# Reshaping an antibody interface against HslJ

The target is the heat shock protein HslJ from Taibaiella, possibly a single domain of it. Its binding site combines glycine-rich strands, a methionine-rich loop and several basic side chains.

Target sequence: MRYLLVLSLFALASCSATRQTGKSADTAAKASLKGTVWTLSRIPGTEMEKTRKPVTILLSDTSARYGGYGGCNGYGGDYVLNGDSLKLGEVLATMMACKPGSHTENNFFKALRETNMYQISGDKLLLKNGNTTLAELTRSKKD

Starting antibody Fv: VH: QVQLQQSGAELVKPGASVKLSCKASGYFAELFDMYWVKQRPGQGLEWIGEIDPYDGDTNFNEKFKSKATLTVDKSSSTAYMQLSSLTSEDSAVYYCTRESQYFYWGQGTLVTVSA VL: DIQMTQSPASLSVSVGETVTITCRASENIDYMLAWYQQKQGKSPQLLVYAATVLVDGVPSRFSGSGSGTQYSLKINSLQSEDFGSYYCQHATEDSWTFGGGTKLEIK

Predicted complex (target, then binder):
Amino acid sequence: MRYLLVLSLFALASCSATRQTGKSADTAAKASLKGTVWTLSRIPGTEMEKTRKPVTILLSDTSARYGGYGGCNGYGGDYVLNGDSLKLGEVLATMMACKPGSHTENNFFKALRETNMYQISGDKLLLKNGNTTLAELTRSKKD
Amino acid sequence: QVQLQQSGAELVKPGASVKLSCKASGYFAELFDMYWVKQRPGQGLEWIGEIDPYDGDTNFNEKFKSKATLTVDKSSSTAYMQLSSLTSEDSAVYYCTRESQYFYWGQGTLVTVSA
Amino acid sequence: DIQMTQSPASLSVSVGETVTITCRASENIDYMLAWYQQKQGKSPQLLVYAATVLVDGVPSRFSGSGSGTQYSLKINSLQSEDFGSYYCQHATEDSWTFGGGTKLEIK
């Protein structure tokens, strides 16, 4: 009597997210995506005009909403976040007329609409579509 | 939902000052600019100015630049407007409002300047 | 600065009528116009932005139209709750400009 139990081992993709090891008690400020005000530093392939105040985004850590200053108008919308996947949905903005020749707000809103991923390295946030960086932001400072 | 709660009615004498408040509640209370609008009885709407609650930066209608002072207290999400050197022309309802997809106006504060 | 001329200043009408309110800008504002309703004793409420886009919850009997320097708010089949004052508005980073208003009264 031989009954072979064939256990098909599906490759255990290591889904253990316990990458906590190796961090010393260093309190170095690593920004989290949510709850941080991010200031736009660069939109690849464009020049940014000087705006009245810094262009910003904040993703709420208490709701699935985001908002900020787009360079002319205030704006906001709803986000969906799953791991590194980020969808900012439809950008809803006020309708003030911007200064002639301005283009940063339109370029930034386009980057938000096209975002499907993000990456944080220290105090920098990259909004991405696949491997393409759409916008580069830095954690906001009050100084 | 964002709500704007304004301070109560004021009865004041010519030459005095008054400080009006507008408290924002809800998410993003400290992100969007706060705008102030004047409406004299039976008349239209006049924009006074705006303040960014994040850094206190202001922008004024030139007509009101010497009349109104805008400030913000970030810890309480409250914007303030001080009106100085009051005259009968300052008797009005004063509104605060936010520019966002969920446009909400405060209920208004009646200021009556009477000898 | 841009001037906003709103007409008529007042209008006496009956429930069920169609009303048109107009706003003329001193220069091309490229659809950057909003309409507000203010009922007696209440704060203003936004009805229309970008000249033609109704705010969620505004009844479909309201419509905005226009281009360039000429814009209109139309109220089809007026209801009793529609009486009050109406204002157009244009805004830039530097300033807000309101029309003079239109008082809509029961005939």
């Amino acid at each position: 009597m031989r009954y072979l139990l064939v256990l098909s081992l599906f490759a255990l993709a290591s889904c253990s997210a316990t990458r906590q090891t190796g961090k010393s008690a260093d309190t170095a400020a690593k920004a989290s995506l949510k709850g941080t005000v991010w200031t736009l530093s660069r939109i690849p392939g464009t020049e940014m005009e000087k705006t009245r105040k810094p262009v910003t985004i904040l993703l709420s850590d208490t709701s699935a909403r985001y908002g900020g200053y787009g360079g002319c108008n205030g704006y906001g919308g709803d986000y969906v976040l799953n791991g590194d996947s980020l969808k900012l949905g439809e950008v809803l903005a006020t309708m003030m007329a911007c200064k002639p020749g301005s283009h940063t707000e339109n370029n930034f809103f386009k980057a938000l609409r096209e975002t499907n991923m993000y990456q944080i390295s220290g105090d920098k946030l990259l909004l991405k579509n696949g491997n393409t960086t759409l916008a580069e932001l830095t954690r906001s400072k009050k100084d | 939902q964002v709500q704007l709660q304004q301070s109560g009615a004021e009865l004041v004498k010519p030459g005095a000052s008054v400080k009006l408040s507008c408290k924002a509640s809800g998410y993003f209370a400290e992100l969007f600019d706060m705008y102030w609008v004047k409406q004299r009885p039976g008349q239209g709407l006049e924009w006074i100015g705006e303040i960014d609650p994040y850094d206190g930066d202001t922008n004024f209608n030139e007509k009101f630049k010497s009349k109104a002072t805008l400030t913000v207290d970030k810890s309480s999400s409250t914007a303030y407007m001080q009106l100085s050197s009051l005259t009968s022309e300052d008797s009005a309802v004063y509104y605060c409002t936010r520019e966002s997809q969920y446009f909400y106006w405060g209920q208004g504060t009646l200021v009556t300047v009477s000898a | 600065d841009i001037q906003m001329t709103q007409s008529p200043a007042s209008l006496s009408v009956s429930v069920g009528e169609t009303v048109t309110i107009t706003c003329r800008a001193s220069e091309n504002i490229d659809y950057m116009l909003a309409w507000y309703q203010q009922k007696q004793g209440k704060s203003p409420q936004l009805l229309v932005y970008a000249a033609t886009v109704l705010v969620d919850g505004v009844p479909s009997r309201f419509s905005g139209s226009g281009s360039g320097t000429q814009y209109s708010l139309k109220i089809n089949s007026l209801q009793s709750e529609d009486f009050g004052s109406y204002y157009c508005q244009h805004a830039t980073e530097d300033s807000w400009t309101f029309g003079g208003g239109t008082k809509l009264e029961i005939k």

All structures and binding outcomes here are computed predictions rather than measurements. Numbering is sequential along each chain. Binder residues carry VH or VL, and all others belong to the target. Each variant is built on the incumbent, the best design so far.

## VH Phe103Ser

If VH Phe103Ser goes into the binder, is the predicted complex more or less stable?

Result: Less stable. VH Phe103 rests against Thr94, and with serine the binder has no reliable placement. The small polar side chain probably cannot replace the ring's packing.

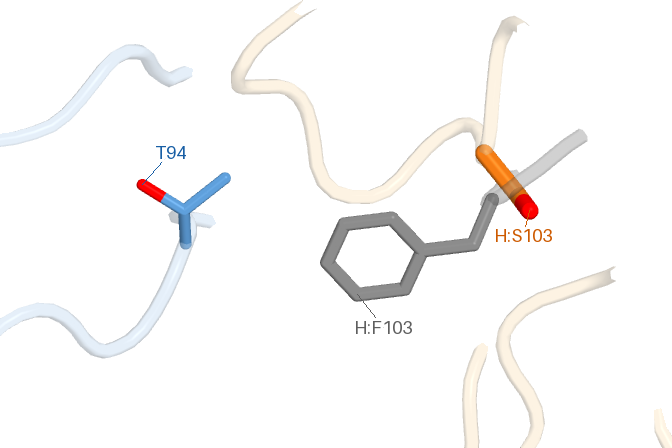
VH Phe103Ser beside Thr94, with the old side chain gray, the new one orange and target residues blue. Each close-up shows one of several predicted models, with close polar atoms joined by dashes; the description keeps to bonds found in a majority of the models.

## VH Phe28His

Is the VH Phe28His variant predicted to bind more tightly than the incumbent?

Result: No, predicted binding is weaker. In CDR-H1, the phenylalanine lies against Leu58, Arg65 and Tyr66. Histidine leaves the pose uncertain, suggesting that a smaller, more polar ring suits this patch poorly.

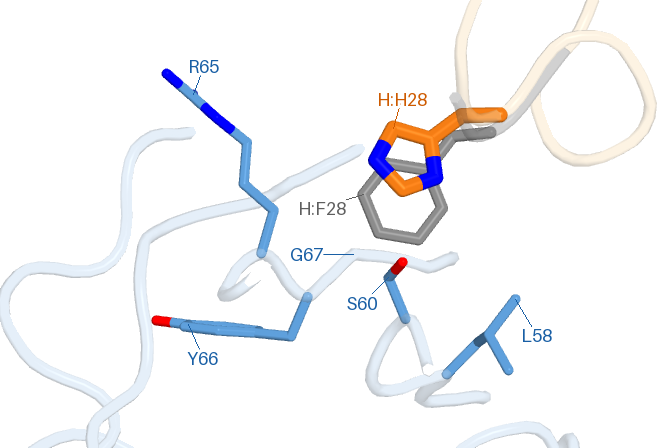
VH Phe28His, laid onto the earlier pose, with Leu58, Arg65 and Tyr66.

## VH Glu50Asp

Judge the VH Glu50Asp variant: does modelled binding drop?

Result: No, it holds steady. The shorter acid keeps the salt bridge to Arg52, although the pose shifts and VH Leu31 leaves Leu58. The incumbent stays.

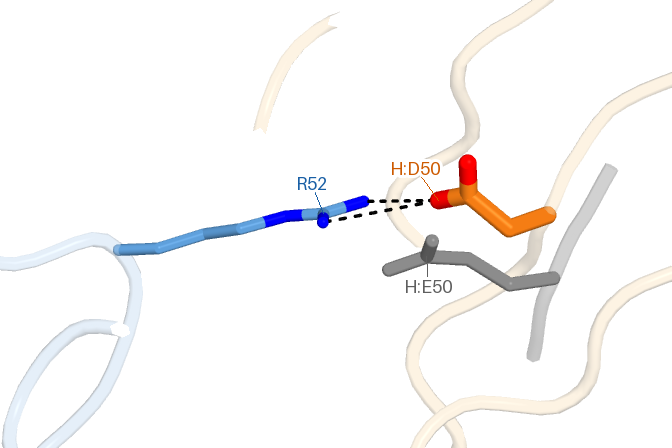
VH Glu50Asp beside Arg52.

## VH Tyr102Trp

Would VH Tyr102Trp make the computed complex more or less stable?

Result: About equally stable. This CDR-H3 tyrosine leans on Arg65 and hydrogen-bonds to it. Tryptophan keeps the packing and reaches Gly76, but the hydrogen bond goes, as does the contact between VH Phe103 and Thr94. Gains and losses may cancel, and the substitution is not kept.

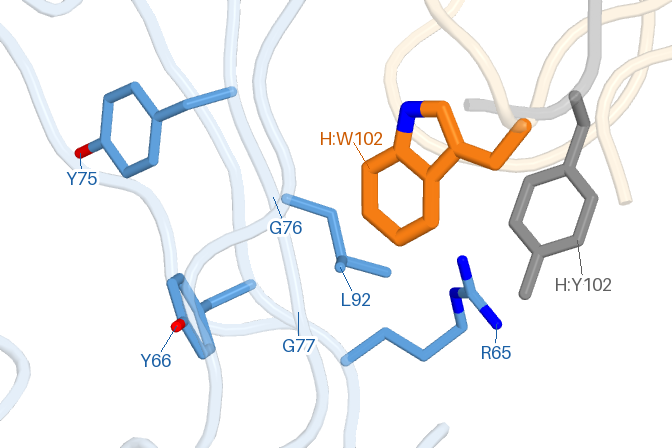
VH Tyr102Trp with Arg65, Gly76 and neighbouring target residues.

## VL Tyr49Ile and VL Asp94Ile

Is a variant with VL Tyr49Ile and VL Asp94Ile expected to bind more tightly?

Result: No, predicted binding is essentially unchanged. Either residue at VL 49 only grazes Met95, and neither at VL 94 makes a lasting contact. Both substitutions are set aside.

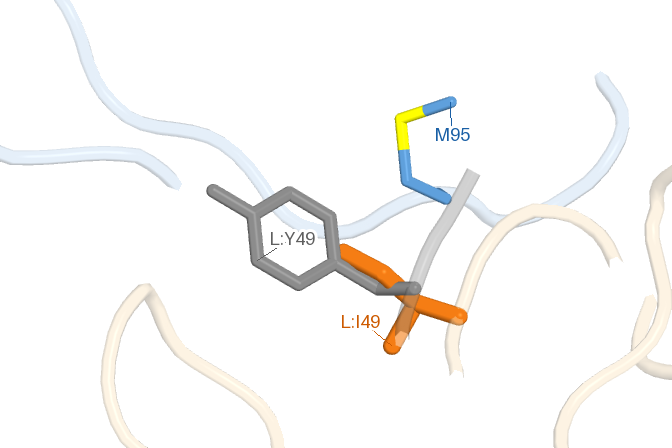
VL Tyr49Ile beside Met95.

## VH Asp57Asn

Consider VH Asp57Asn: does predicted binding fall?

Result: No, it stays level. The aspartate only brushes Arg52, and asparagine has no consistent partner, so this charge seems to contribute little. The starting design remains the incumbent.

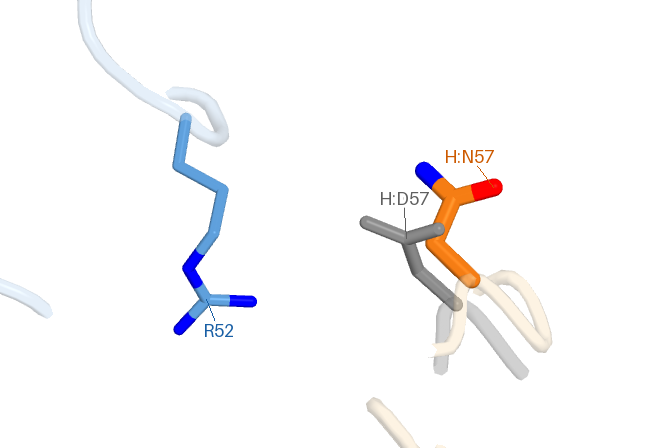
VH Asp57Asn near Arg52.

## VH Phe32Tyr and VH Tyr102Ala

With VH Phe32Tyr and VH Tyr102Ala together, is the modelled complex more or less stable?

Result: Far more stable, and both are carried forward. Where VH Phe32 touched Gly74, tyrosine also covers Gly67 and Gly68 and hydrogen-bonds to the backbones of Gly68 and Tyr75. Glycines leave a strand's backbone accessible, which plausibly suits a flat ring tipped with a hydroxyl.

VH Ala102 gives up Arg65 and only skims Thr94. Elsewhere, VH Ser100 gains a backbone hydrogen bond with Tyr75, VH Phe103 reaches Met96, and VL Asp94 forms a salt bridge with Lys99. Alanine may give CDR-H3 room to settle, but neither substitution can be credited alone.

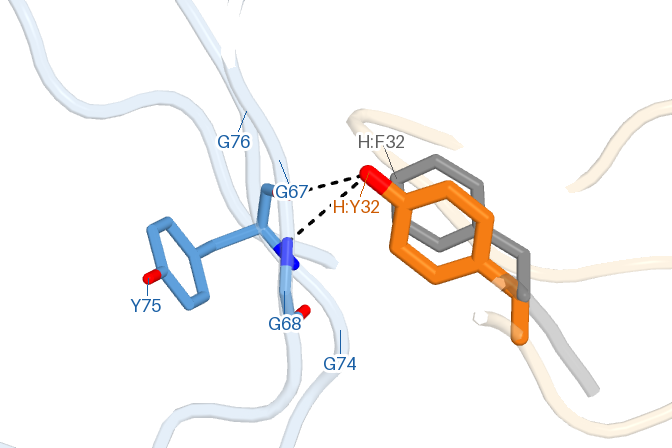
VH Phe32Tyr with Gly67, Gly68, Gly74 and Tyr75.

## VL Trp96Val

Does VL Trp96Val tighten predicted binding relative to the incumbent?

Result: No, it is far weaker, and no dependable pose emerges. The tryptophan hardly touches Met96, so its target contacts do not explain the loss. It may support the surrounding binder loops.

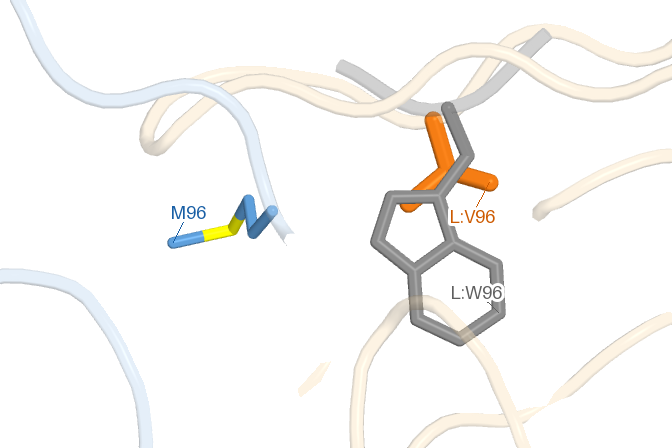
VL Trp96Val near Met96.

## VL Met32Tyr

Judge VL Met32Tyr: does computed binding drop?

Result: No, it climbs, making this the incumbent. The CDR-L1 methionine meets Met95 and Ala97, while tyrosine adds Met96. VL Ala50 also gains contact with Met95, though VL Asp94 loses its salt bridge. A broad ring seems to cover this nonpolar loop better.

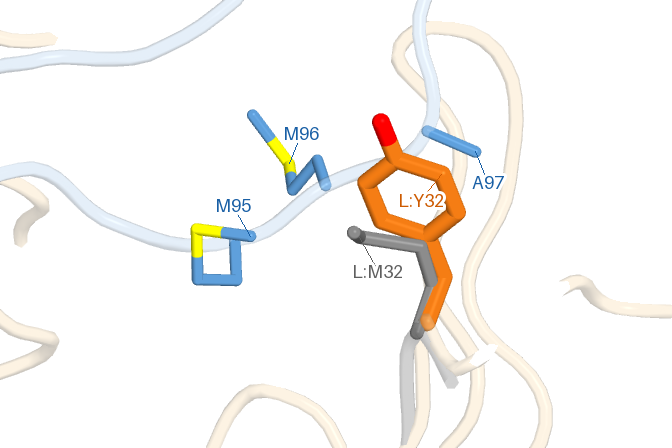
VL Met32Tyr with Met95, Met96 and Ala97.

## VH Phe28Asn

If VH Phe28Asn is introduced, is the predicted complex more or less stable?

Result: Far less stable. The phenylalanine now spans Leu58, Ser60, Arg65, Tyr66 and Gly67. With asparagine there is no convincing pose, which fits a need for a large nonpolar surface here.

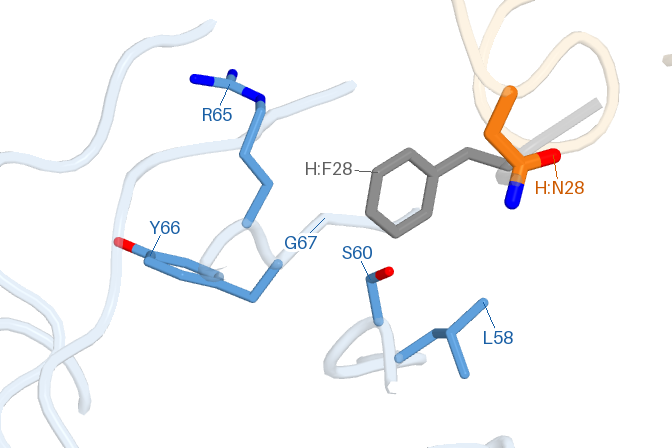
VH Phe28Asn with Leu58, Ser60 and Arg65 to Gly67.

## VH Phe28Val

Is the VH Phe28Val variant expected to bind more tightly than the incumbent?

Result: No, predicted binding is much weaker. Valine retains only Leu58, and neighbouring VH Tyr27 loses its hydrogen bonds to Asp61. Taken with histidine and asparagine, this suggests that the position needs both hydrophobicity and the reach of a ring.

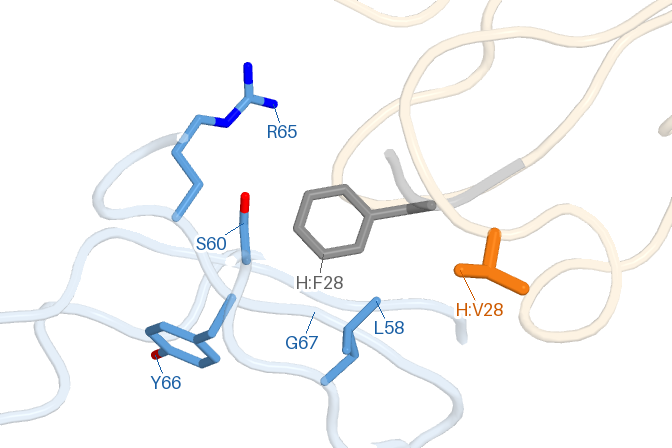
VH Phe28Val with Leu58, Ser60 and Arg65 to Gly67.

## VH Tyr54Trp

Take VH Tyr54Trp: does modelled binding fall?

Result: No, it holds steady. A hydrogen bond to the Lys141 backbone is traded for packing against Val37 and Lys142. VL Thr92 picks up Ala97 and VL Asp94 regains Lys99, yet these additions bring no clear benefit. The tyrosine stays.

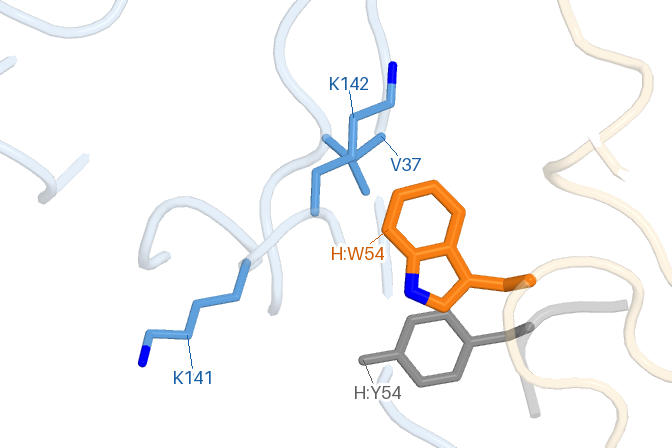
VH Tyr54Trp with Val37, Lys141 and Lys142.

## VH Ser100Gly

Would VH Ser100Gly leave the computed complex more or less stable?

Result: More stable, and it becomes the incumbent. Both residues make the same backbone hydrogen bond with Tyr75. The salt bridge from VL Asp94 to Lys99 returns, while VH Asp52 stops packing against Lys53 and VL Ala50 leaves Met95. These contacts do not clearly explain the gain, though glycine may let the loop meet the strand with less strain.

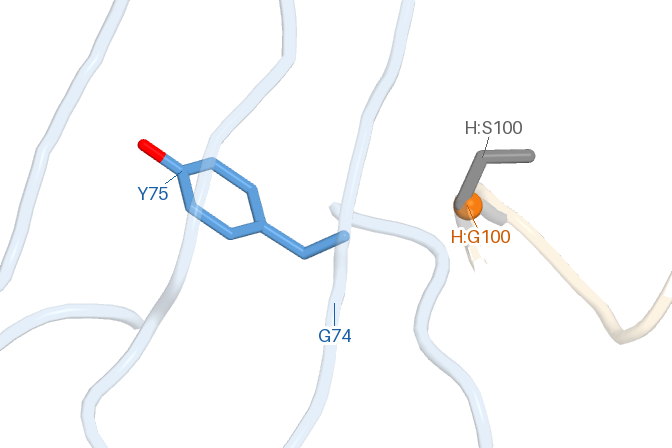
VH Ser100Gly beside Gly74 and Tyr75.

## VL Ala91Phe

Is VL Ala91Phe predicted to give tighter binding?

Result: No, predicted binding is far weaker. Phenylalanine preserves alanine's contact with Met96 and its backbone hydrogen bond to Ala97, and adds Met95. However, VH Phe103 loses Met96, hinting that the ring crowds a spot shared by both chains.

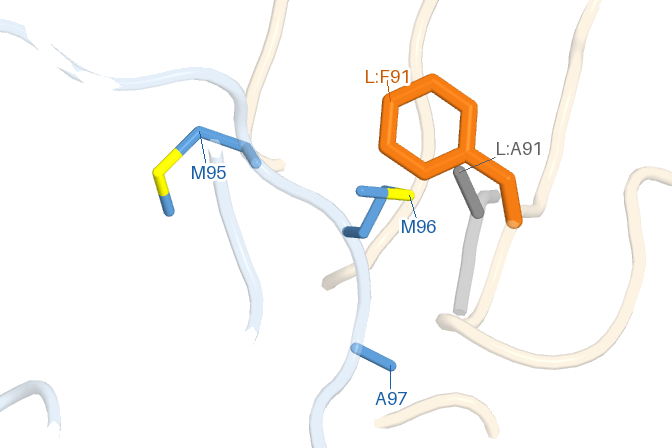
VL Ala91Phe with Met95, Met96 and Ala97.

## VH Leu31Phe

Judge the VH Leu31Phe variant: does expected binding drop?

Result: Yes, sharply. Leucine sits over Gly67 and Gly68, whereas phenylalanine meets Leu58, Arg65, Tyr66 and Gly67 in a shifted pose. VH Tyr32 gains packing with Tyr75, but VH Tyr27 and VH Phe28 both lose Leu58, and VH Tyr27 loses a hydrogen bond to Asp61. The new ring appears to compete with its neighbours.

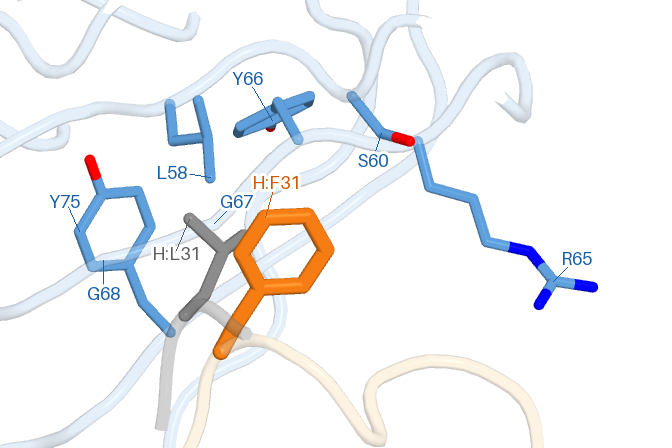
VH Leu31Phe, with the old binder laid onto the new pose, beside Leu58 and Arg65 to Gly68.

## VH Tyr27Phe and VL Tyr32Asp

If VH Tyr27Phe and VL Tyr32Asp both go in, is the predicted complex more or less stable?

Result: Far less stable, with no trustworthy pose. VH Tyr27 lies along Leu58, Ser60 and Asp61, and phenylalanine lacks a hydroxyl to offer that aspartate. At VL 32, a short acid replaces the ring covering Met96 and Ala97. Either change could hurt, and their effects cannot be separated.

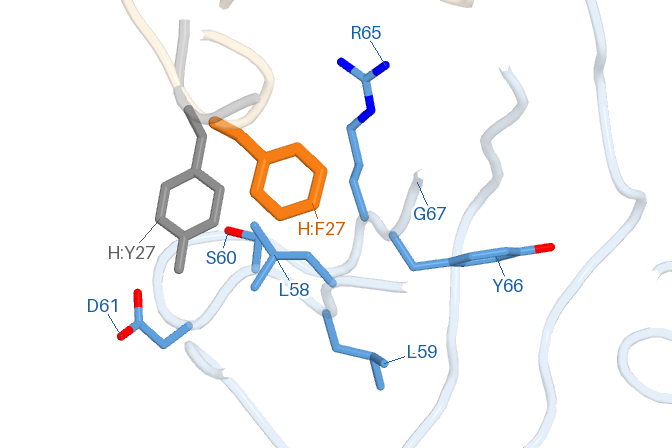
VH Tyr27Phe with Leu58, Ser60 and Asp61.

## The final design

The best design carries VH Phe32Tyr, VH Ser100Gly, VH Tyr102Ala and VL Met32Tyr. It is predicted to bind far better than the start, with a confidently modelled interface.

Final sequence: VH: QVQLQQSGAELVKPGASVKLSCKASGYFAELYDMYWVKQRPGQGLEWIGEIDPYDGDTNFNEKFKSKATLTVDKSSSTAYMQLSSLTSEDSAVYYCTREGQAFYWGQGTLVTVSA VL: DIQMTQSPASLSVSVGETVTITCRASENIDYYLAWYQQKQGKSPQLLVYAATVLVDGVPSRFSGSGSGTQYSLKINSLQSEDFGSYYCQHATEDSWTFGGGTKLEIK

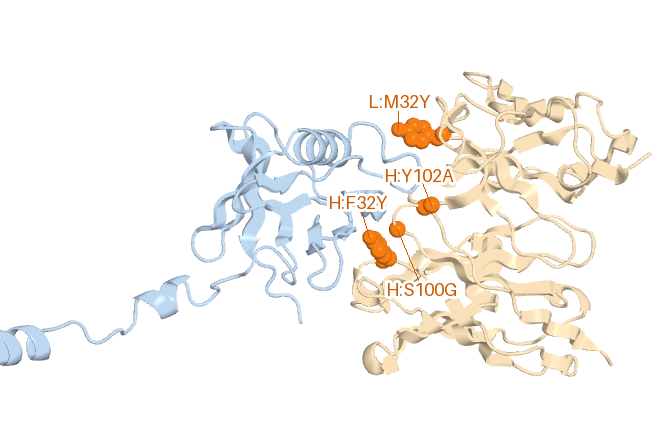
The final complex, with the target pale blue, the binder pale orange and side chains that differ from the start as orange spheres.

## What HslJ wants from a binder

Along the strands, the predictions favor an aromatic CDR-H1: phenylalanine at VH 28 against Leu58 and Arg65, with VH Tyr27 reaching Asp61. They also favor VH Tyr32, bonded to exposed backbone, together with a small VH Ala102, and glycine at VH 100 beside Tyr75.

At the methionine-rich loop, the preferred arrangement is tyrosine at VL 32, phenylalanine at VH 103 and a compact alanine at VL 91, with VL Trp96 retained despite its scant contact. Acids at VH 33, 50 and 52 and at VL 94 pair with Arg52, Lys53 and Lys99, though no variant shows them to be essential.

The predictions argue against shrinking the rings at VH 28, VH 103 or VL 96, and against adding rings at VH 31 or VL 91, where new contacts come at their neighbours' expense.